# Nanobody swaps at the surface of Chloroflexota DinB

The target was the damage-inducible protein DinB from Chloroflexota. Its binding site combined a helix bearing polar, acidic and hydrophobic side chains with the loops on either side and a nearby strand.

Target sequence: MERMINRDGLMALYSYNAYANGLLLDTVEKLTEEQFSRRCSPSHGSVRSLLLHMLECEAFFLAQCQGQRFELEVASLPALADIRRQWRQLAEEQQGWITSLTHAGLTRQVRLELRGQELVFAVWELLLQAVVHSVHHRGELSVVCTGLGYPLPTMDIILHFIKQRGQSWPFD

Starting nanobody (VHH) sequence: QVQLQESGGGLVQPGGSLRLSCAASGSFLINSDLGWYRQPPGKQREWVATITPNERTKYADSVKGRFAISRDNAKNTVYLQMNDLKPEDTAVYYCNAARIFRESWGQGTQVTVSS

The two are predicted to dock like this:
């Protein structure tokens, strides 16, 4: 018996990912350009660099799943508006593509070359990796943005589910 | 896709200096680990230096104290300052940009250290 995440589960995770990235970007928009470029991310230098890392990883894993060449169109020092625009487009592509997947599509094997080594993953594993990776870095950005004076809002996934249902959060 | 082009190689006497540049086009370098590698005549390519997105640097033991890697993200360029050059530094030097699951390499620039 194989352990896997089905299409509906991935759709829930990707819907949340777009929601959470939106909240993140709304907070980041409050930063000055100096704060956006400041070396305050231990992993990637700046908030700008860390956002680009997250965007690039999400785009890369989708392209690998689709058997497409990975390409990210950006300036050498992208503005937040460019990052937001590309991420919005990517979120639409992610959700549209996942909606079309069958069980066979989710279990299809993908070959990746990583540092000269060929590795093989199922489509569902790579799709899961992309959003889990973004959760990890949103956690880092929460710490970084708090240190800059702009804490992230509550990003619990259950809050997203409640809002999708048109319900109020009882602790507001 | 990022495309990398090295420049600044040439012939230099022992003890001299050269500054290599590597300019990128087609994509940004800000999120990449950037590095320099070299291939001496008749030998395999070897690592020289790396600089991370947060500007932490590492060097091969053979070049520590003589070489300095730096980056200019606004110009989309990585540099290698090479001082106190020795005949054994003779090689084709390649720049490298590594992101999570992709590497890009330049075409190389020849450095020759000879009397």
């Amino acid at each position: 018996m194989e352990r896997m995440i089905n299409r509906d589960g991935l759709m829930a995770l990707y819907s949340y990912n777009a929601y959470a990235n939106g909240l993140l970007l709304d907070t980041v928009e409050k930063l000055t350009e100096e704060q956006f470029s400041r070396r305050c991310s231990p992993s990637h230098g700046s908030v700008r660099s860390l956002l680009l890392h997250m965007l690039e990883c999400e785009a890369f894993f989708l392209a690998q799943c689709q058997g497409q060449r990975f390409e990210l169109e950006v300036a050498s020092l992208p503005a937040l508006a460019d990052i937001r625009r590309q991420w919005r487009q990517l979120a639409e592509e992610q959700q549209g593509w996942i909606t079309s997947l069958t069980h066979a599509g989710l279990t299809r094997q993908v070959r990746l070359e990583l540092r000269g080594q060929e590795l093989v993953f199922a489509v569902w594993e790579l799709l899961l990796q992309a959003v889990v990776h973004s959760v990890h870095h949103r956690g880092e950005l929460s710490v970084v943005c708090t240190g800059l004076g702009y804490p992230l809002p509550t990003m619990d996934i259950i809050l997203h589910f409640i809002k999708q249902r048109g319900q109020s959060w009882p602790f507001d | 896709q990022v495309q990398l082009q090295e420049s600044g190689g040439g012939l230099v006497q022992p003890g001299g200096s050269l500054r290599l540049s590597c300019a990128a086009s087609g994509s940004f370098l800000i999120n990449s680990d950037l590095g320099w590698y070299r291939q001496p005549p008749g030998k395999q390519r070897e690592w020289v230096a790396t600089i991370t997105p947060n500007e932490r640097t590492k060097y091969a033991d053979s070049v520590k104290g003589r070489f300095a890697i730096s980056r200019d993200n606004a110009k989309n360029t990585v540099y290698l300052q090479m001082n106190d050059l020795k005949p054994e530094d003779t090689a084709v030097y390649y720049c490298n940009a590594a992101r999570i699951f992709r590497e890009s390499w330049g075409q190389g620039t020849q450095v020759t250290v000879s009397s």

Residues were numbered sequentially along each chain, not by an antibody scheme. All structures and effects on binding were computational predictions, and none was measured. Each candidate was built on, and compared with, the best design so far, called the template.

## CDR1 and CDR3 along the helix

The first candidate carried I30N in CDR1, where Ile30 had lightly brushed target Arg48, Ser49, Leu52 and Leu77. In silico, its affinity declined relative to the template. No reliable pose emerged, but a polar amide plausibly suited the two target leucines less well than a hydrocarbon side chain.

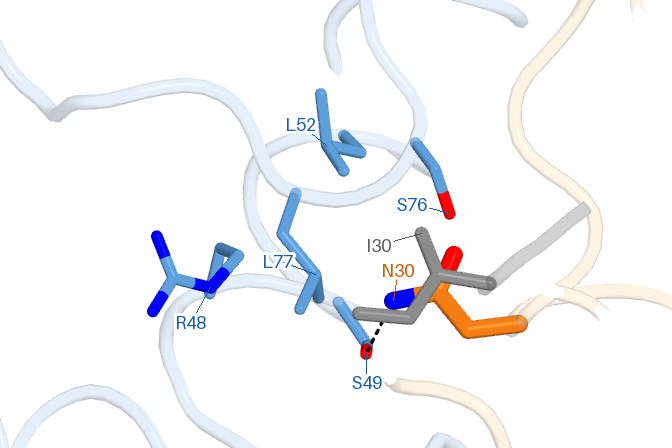
Binder swap I30N near target Arg48, Ser49, Leu52 and Leu77, with the old side chain gray, the new one orange and target residues blue. Throughout, dashed lines are the polar contacts of just the one model drawn; only those that persist from model to model count as bonds in the text.

N31R/I100L replaced CDR1 Asn31, which lay against target Leu52 and His53, and CDR3 Ile100, which touched target Cys57. Upon these swaps, the complex was predicted to form less readily. The binder could not be placed with confidence. The long arginine may have crowded the helix, although neither swap was tested alone.

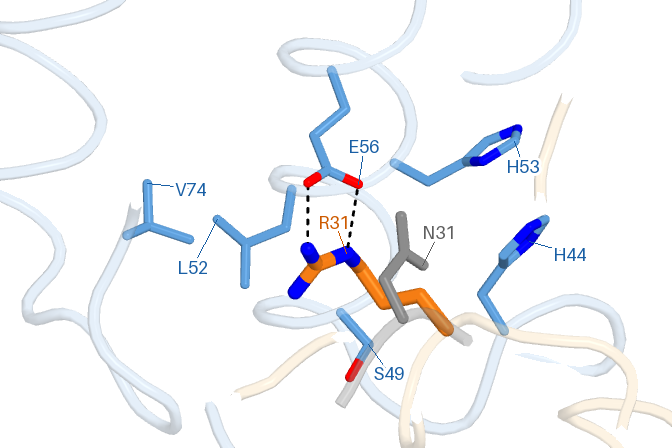
Binder swap N31R near target Leu52, His53 and Glu56.

F28A/N31D changed Asn31 again and removed a CDR1 ring that rested on target Leu52, Leu72 and Val74. The pair likely left complex formation unaffected and was not kept. Binder Ala28 met target Ser76, while binder Asp31 sat near the like charge of target Glu56. Either the ring was dispensable or opposing effects cancelled.

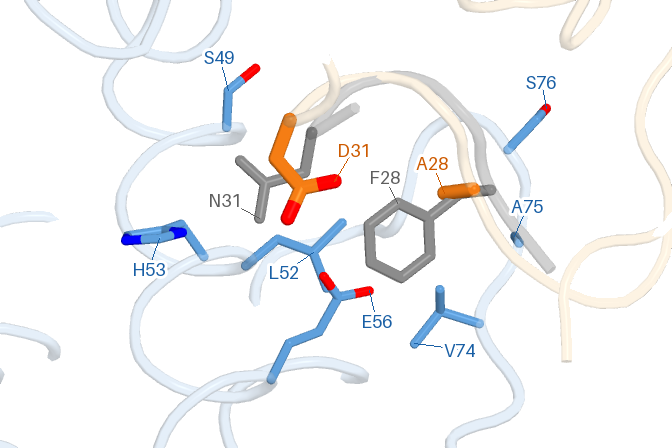
Binder swaps F28A/N31D near target Leu52, Glu56, Val74 and Ser76.

F28S/I100V removed the same ring and shortened the side chain touching target Cys57. It made predicted binding stronger and became the template. Binder Ser28 lay against target Ser76 and hydrogen-bonded to its backbone, whereas binder Val100 only grazed target Leu114 and Arg115. Among other shifts, framework Ala74 reached target Leu77, and binder Phe101 traded target Phe61 for Phe70. The new hydrogen bond may have helped, but the two swaps were not separated.

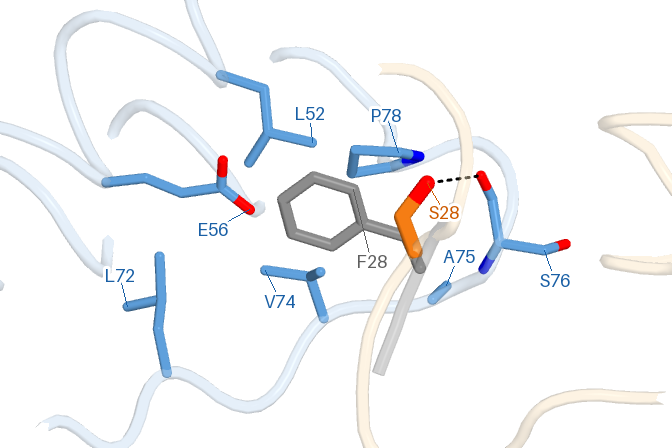
Binder swap F28S near target Leu52, Leu72, Val74 and Ser76.

## Contacts across the three CDRs

N54S/F101V altered CDR2 Asn54, whose backbone hydrogen-bonded to target Arg39, and CDR3 Phe101, which sat against target Phe60 and Phe70. Versus the template, this candidate was probably a much weaker binder. It gave no dependable pose. Lost aromatic packing was a plausible cause, though N54S may have contributed.

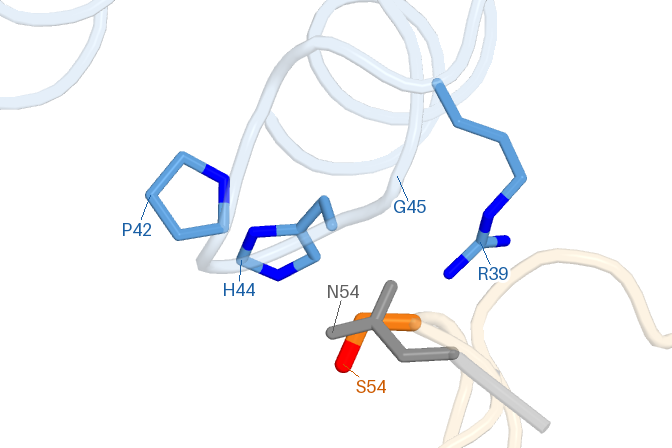
Binder swap N54S near target Arg39, Pro42 and His44.

S27G/V100E changed two loosely engaged binder residues: Ser27, near target Glu56, Leu72 and Val74, and Val100, near target Leu114 and Arg115. Calculations indicated that the pair was neutral toward complex formation, and the template stood. Binder Gly27 skimmed target Val74, and binder Glu100 formed a backbone-to-backbone hydrogen bond with target Arg115, an interaction that made no use of the new charge.

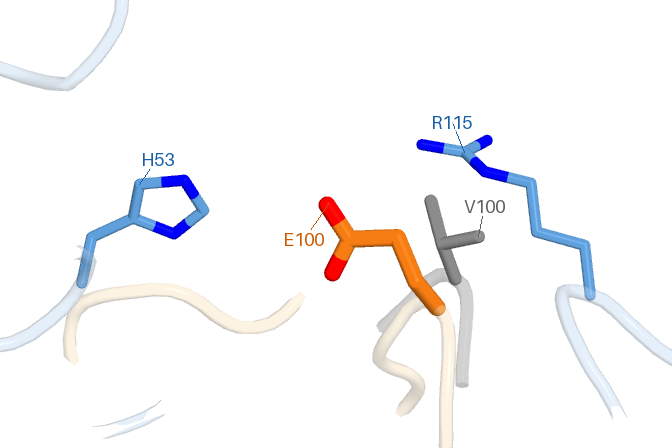
Binder swap V100E near target His53 and Arg115.

I30V/E55K trimmed binder Ile30, then against target Ser49, and reversed the charge of CDR2 Glu55, in marginal contact with target Arg39. Computed affinity fell sharply relative to the template, and the binding pose was uncertain. Repulsion between the lysine and target Arg39, reduced packing by the valine, or both could have been responsible.

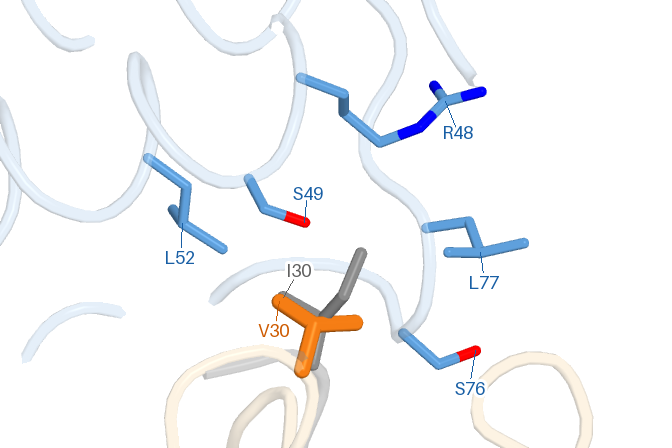
Binder swap I30V near target Ser49, Leu52 and Leu77.

G26I/P53Y enlarged CDR1 Gly26, at the fringe of target Leu72, Glu73 and Val74, and CDR2 Pro53, which just reached target Arg39. With these swaps, the modelled complex formed about as readily, and they were not retained. Binder Ile26 remained peripheral. Binder Tyr53 lay against target Ser43 and His44 and hydrogen-bonded to the backbone of the former, yet these added contacts brought no evident net benefit.

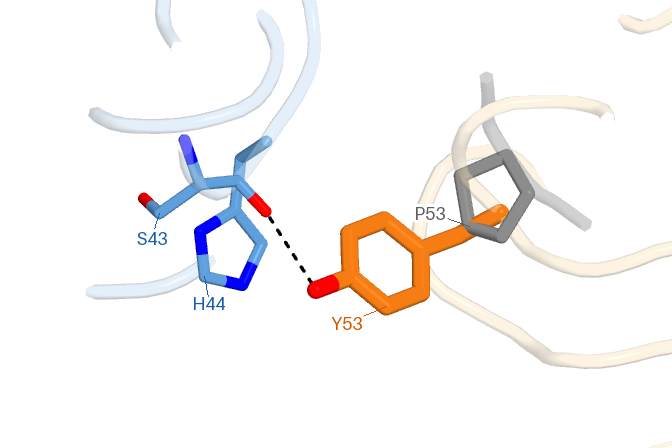
Binder swap P53Y near target Ser43 and His44.

## The target's Ser76 loop and aromatic patch

S28R replaced the binder serine that hydrogen-bonded to the backbone of target Ser76. The swap likely disfavored complex formation, and by a wide margin. No trustworthy pose was obtained, but a long, charged side chain presumably could not reproduce the serine's close approach to the loop.

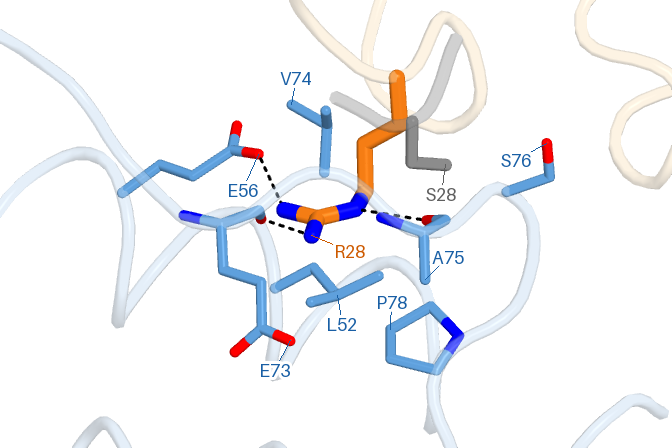
Binder swap S28R near target Leu52, Val74 and Ser76.

R102L changed CDR3 Arg102, which made only glancing contact with target Glu56 and Phe70. It strengthened predicted binding and was carried forward. Binder Leu102 nestled against target Phe60 and Phe70, while binder Phe101 left target Phe70 and gained Phe61, Leu112 and Leu114. Fuller coverage of this hydrophobic patch apparently outweighed a lost hydrogen bond between binder Arg99 and target His53.

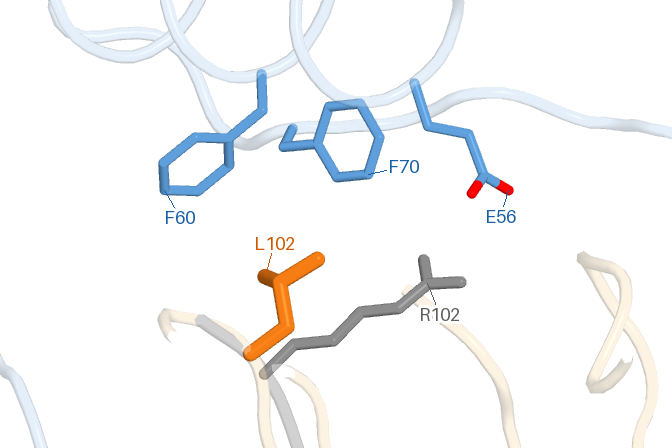
Binder swap R102L near target Glu56, Phe60 and Phe70.

S28Y put an aromatic ring in place of the serine bonded to target Ser76. This candidate was expected to bind far more weakly than the template. Binder Tyr28 touched target Leu52, Val74, Ser76 and Pro78, but the serine's hydrogen bond vanished, and framework Ala74 lost its hold on target Ser76 and Leu77. The added bulk seemed to buy local packing at the expense of neighboring contacts.

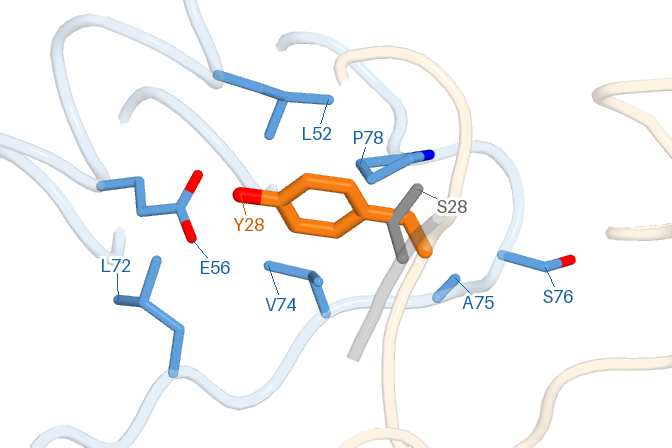
Binder swap S28Y near target Leu52, Val74, Ser76 and Pro78.

I30H/F101D replaced binder Ile30, against target Ser49 and Leu52, and binder Phe101, set among target Phe60, Phe61, Leu112 and Leu114. Calculations indicated that the pair strongly disfavored complex formation, with no well-defined pose. Burying a carboxylate among hydrophobic residues is generally costly, although the histidine may also have fitted poorly.

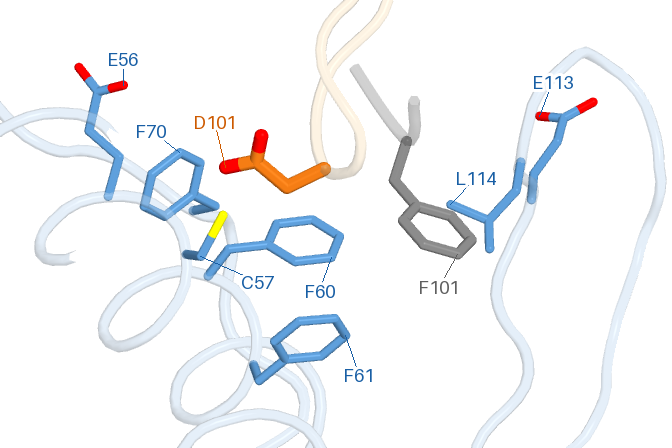
Binder swap F101D near target Phe60, Phe61 and Leu114.

## Around target Glu56

S27G/R99G removed the side chains of binder Ser27, still loosely beside target Glu56, Leu72 and Val74, and CDR3 Arg99, which formed a salt bridge with target Glu56. In silico, affinity was on par with the template, which was retained. The backbone of binder Gly99 hydrogen-bonded to target Arg115, and binder Phe101 exchanged target Leu112 for Cys57. The salt bridge thus appeared replaceable.

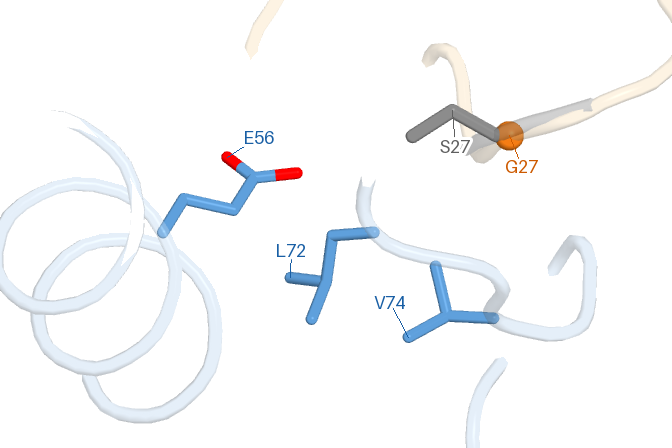
Binder swap S27G near target Glu56, Leu72 and Val74.

N31T changed binder Asn31, which by then rested on target Ser49 and hydrogen-bonded to its backbone. Upon this swap, the complex was predicted to form more readily, giving a new template. Binder Thr31 fitted against target Leu52, His53 and Glu56 and hydrogen-bonded to the glutamate. Binder Ile30 gained contact with target Arg48 and a backbone hydrogen bond to target Ser49, and binder Pro53 met target His44. Threonine's methyl and hydroxyl groups probably matched this partly hydrophobic, partly polar helix face.

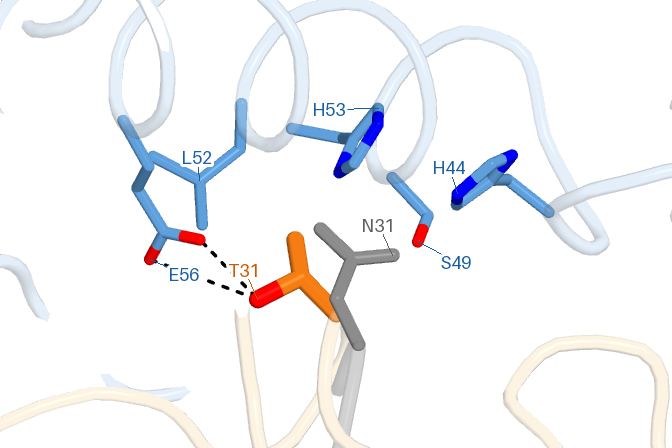
Binder swap N31T near target Ser49, Leu52, His53 and Glu56.

## The flanking loops and interface rim

S27K/S28L replaced two binder serines, then hydrogen-bonded to the backbones of target Leu72 and Ser76, respectively. The pair likely hindered complex formation severely, and the binder's placement was unresolved. Losing both small hydroxyl side chains may have loosened CDR1 from the target loop.

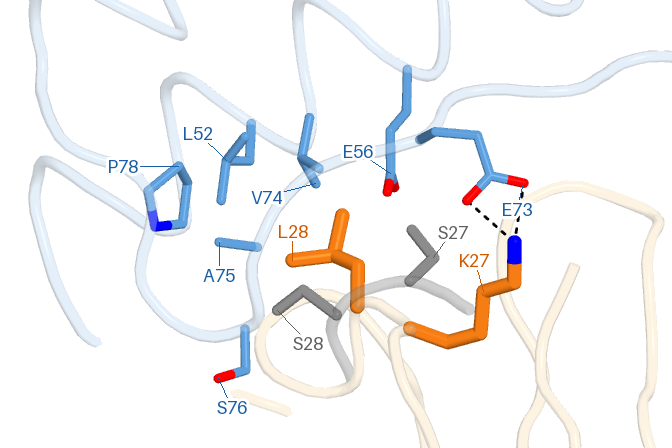
Binder swaps S27K/S28L near target Glu73, Val74 and Ser76.

T52K/R56D altered CDR2 Thr52 and Arg56, neither of which touched the target consistently. It made modelled binding stronger and was adopted. The new residues also lacked stable target contacts, and binder Phe101 lost contact with target Leu112, so the contacts did not explain the gain.

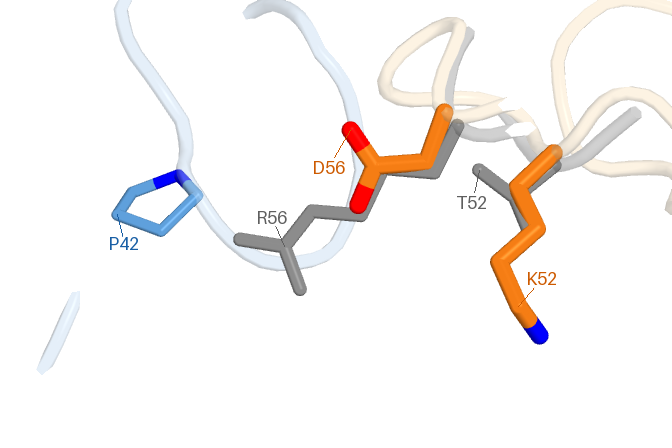
Binder swaps T52K/R56D with target Pro42.

I30L/A98L changed binder Ile30, which lay against target Arg48, Ser49, Leu52 and Pro78, and CDR3 Ala98, which had no persistent target contact. Versus the template, this candidate was probably the stronger binder, and it was kept. Binder Leu30 reached target Leu77 in place of Pro78, while binder Leu98 only grazed target Arg115. Binder Ser27 gained a hydrogen bond to the backbone of target Val74, and binder Arg99 engaged target Phe70 and the Leu72 backbone. Both loops may have settled more closely, though neither swap could be credited alone.

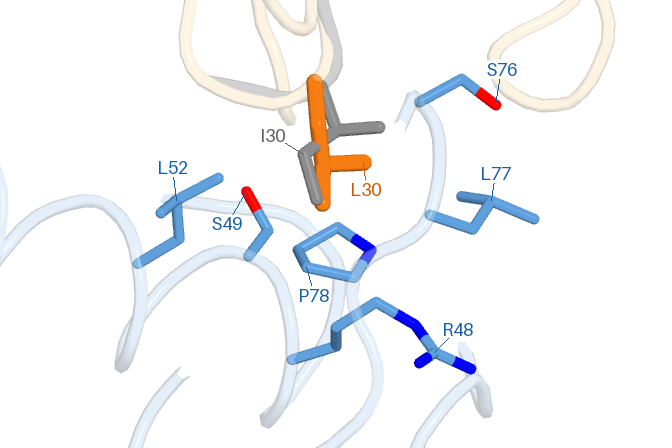
Binder swap I30L near target Arg48, Ser49, Leu52 and Leu77.

## The whole interface

The I30L/A98L candidate was the best design overall, carrying F28S/I30L/N31T/T52K/R56D/A98L/I100V/R102L. It was predicted to bind far better than the starting nanobody, with a confidently modelled interface.

Final sequence: QVQLQESGGGLVQPGGSLRLSCAASGSSLLTSDLGWYRQPPGKQREWVATIKPNEDTKYADSVKGRFAISRDNAKNTVYLQMNDLKPEDTAVYYCNALRVFLESWGQGTQVTVSS

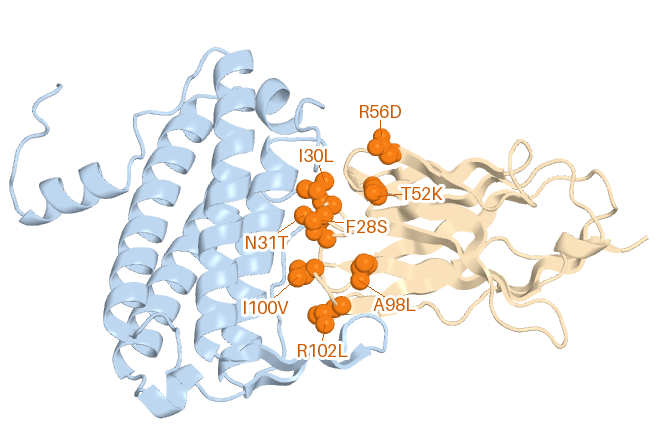
The final complex, with the target pale blue, the binder pale orange and side chains that differ from the start as orange spheres.

The predictions favored an interface carried mainly by CDR1 and CDR3. In CDR1, they favored a small hydrogen-bonding serine at position 28 against target Ser76, leucine or isoleucine at 30 beside target Leu52, and threonine at 31 facing target His53 and Glu56. In CDR3, they favored phenylalanine at 101 and leucine at 102, together covering target Phe60, Phe61, Phe70 and Leu114. Supporting contacts came from binder Ser27, Pro53, Asn54, Ala74 and Val100. Binder Arg99 and Glu103 formed salt bridges with target Glu56 and Arg115, respectively, although the first did not appear essential.

The predictions argued most directly against replacing binder Ser28 with a bulky residue or placing a polar amide at binder position 30. On the less certain evidence of paired swaps, they also disfavored removing the ring at binder position 101, arginine at 31 and lysine at 55.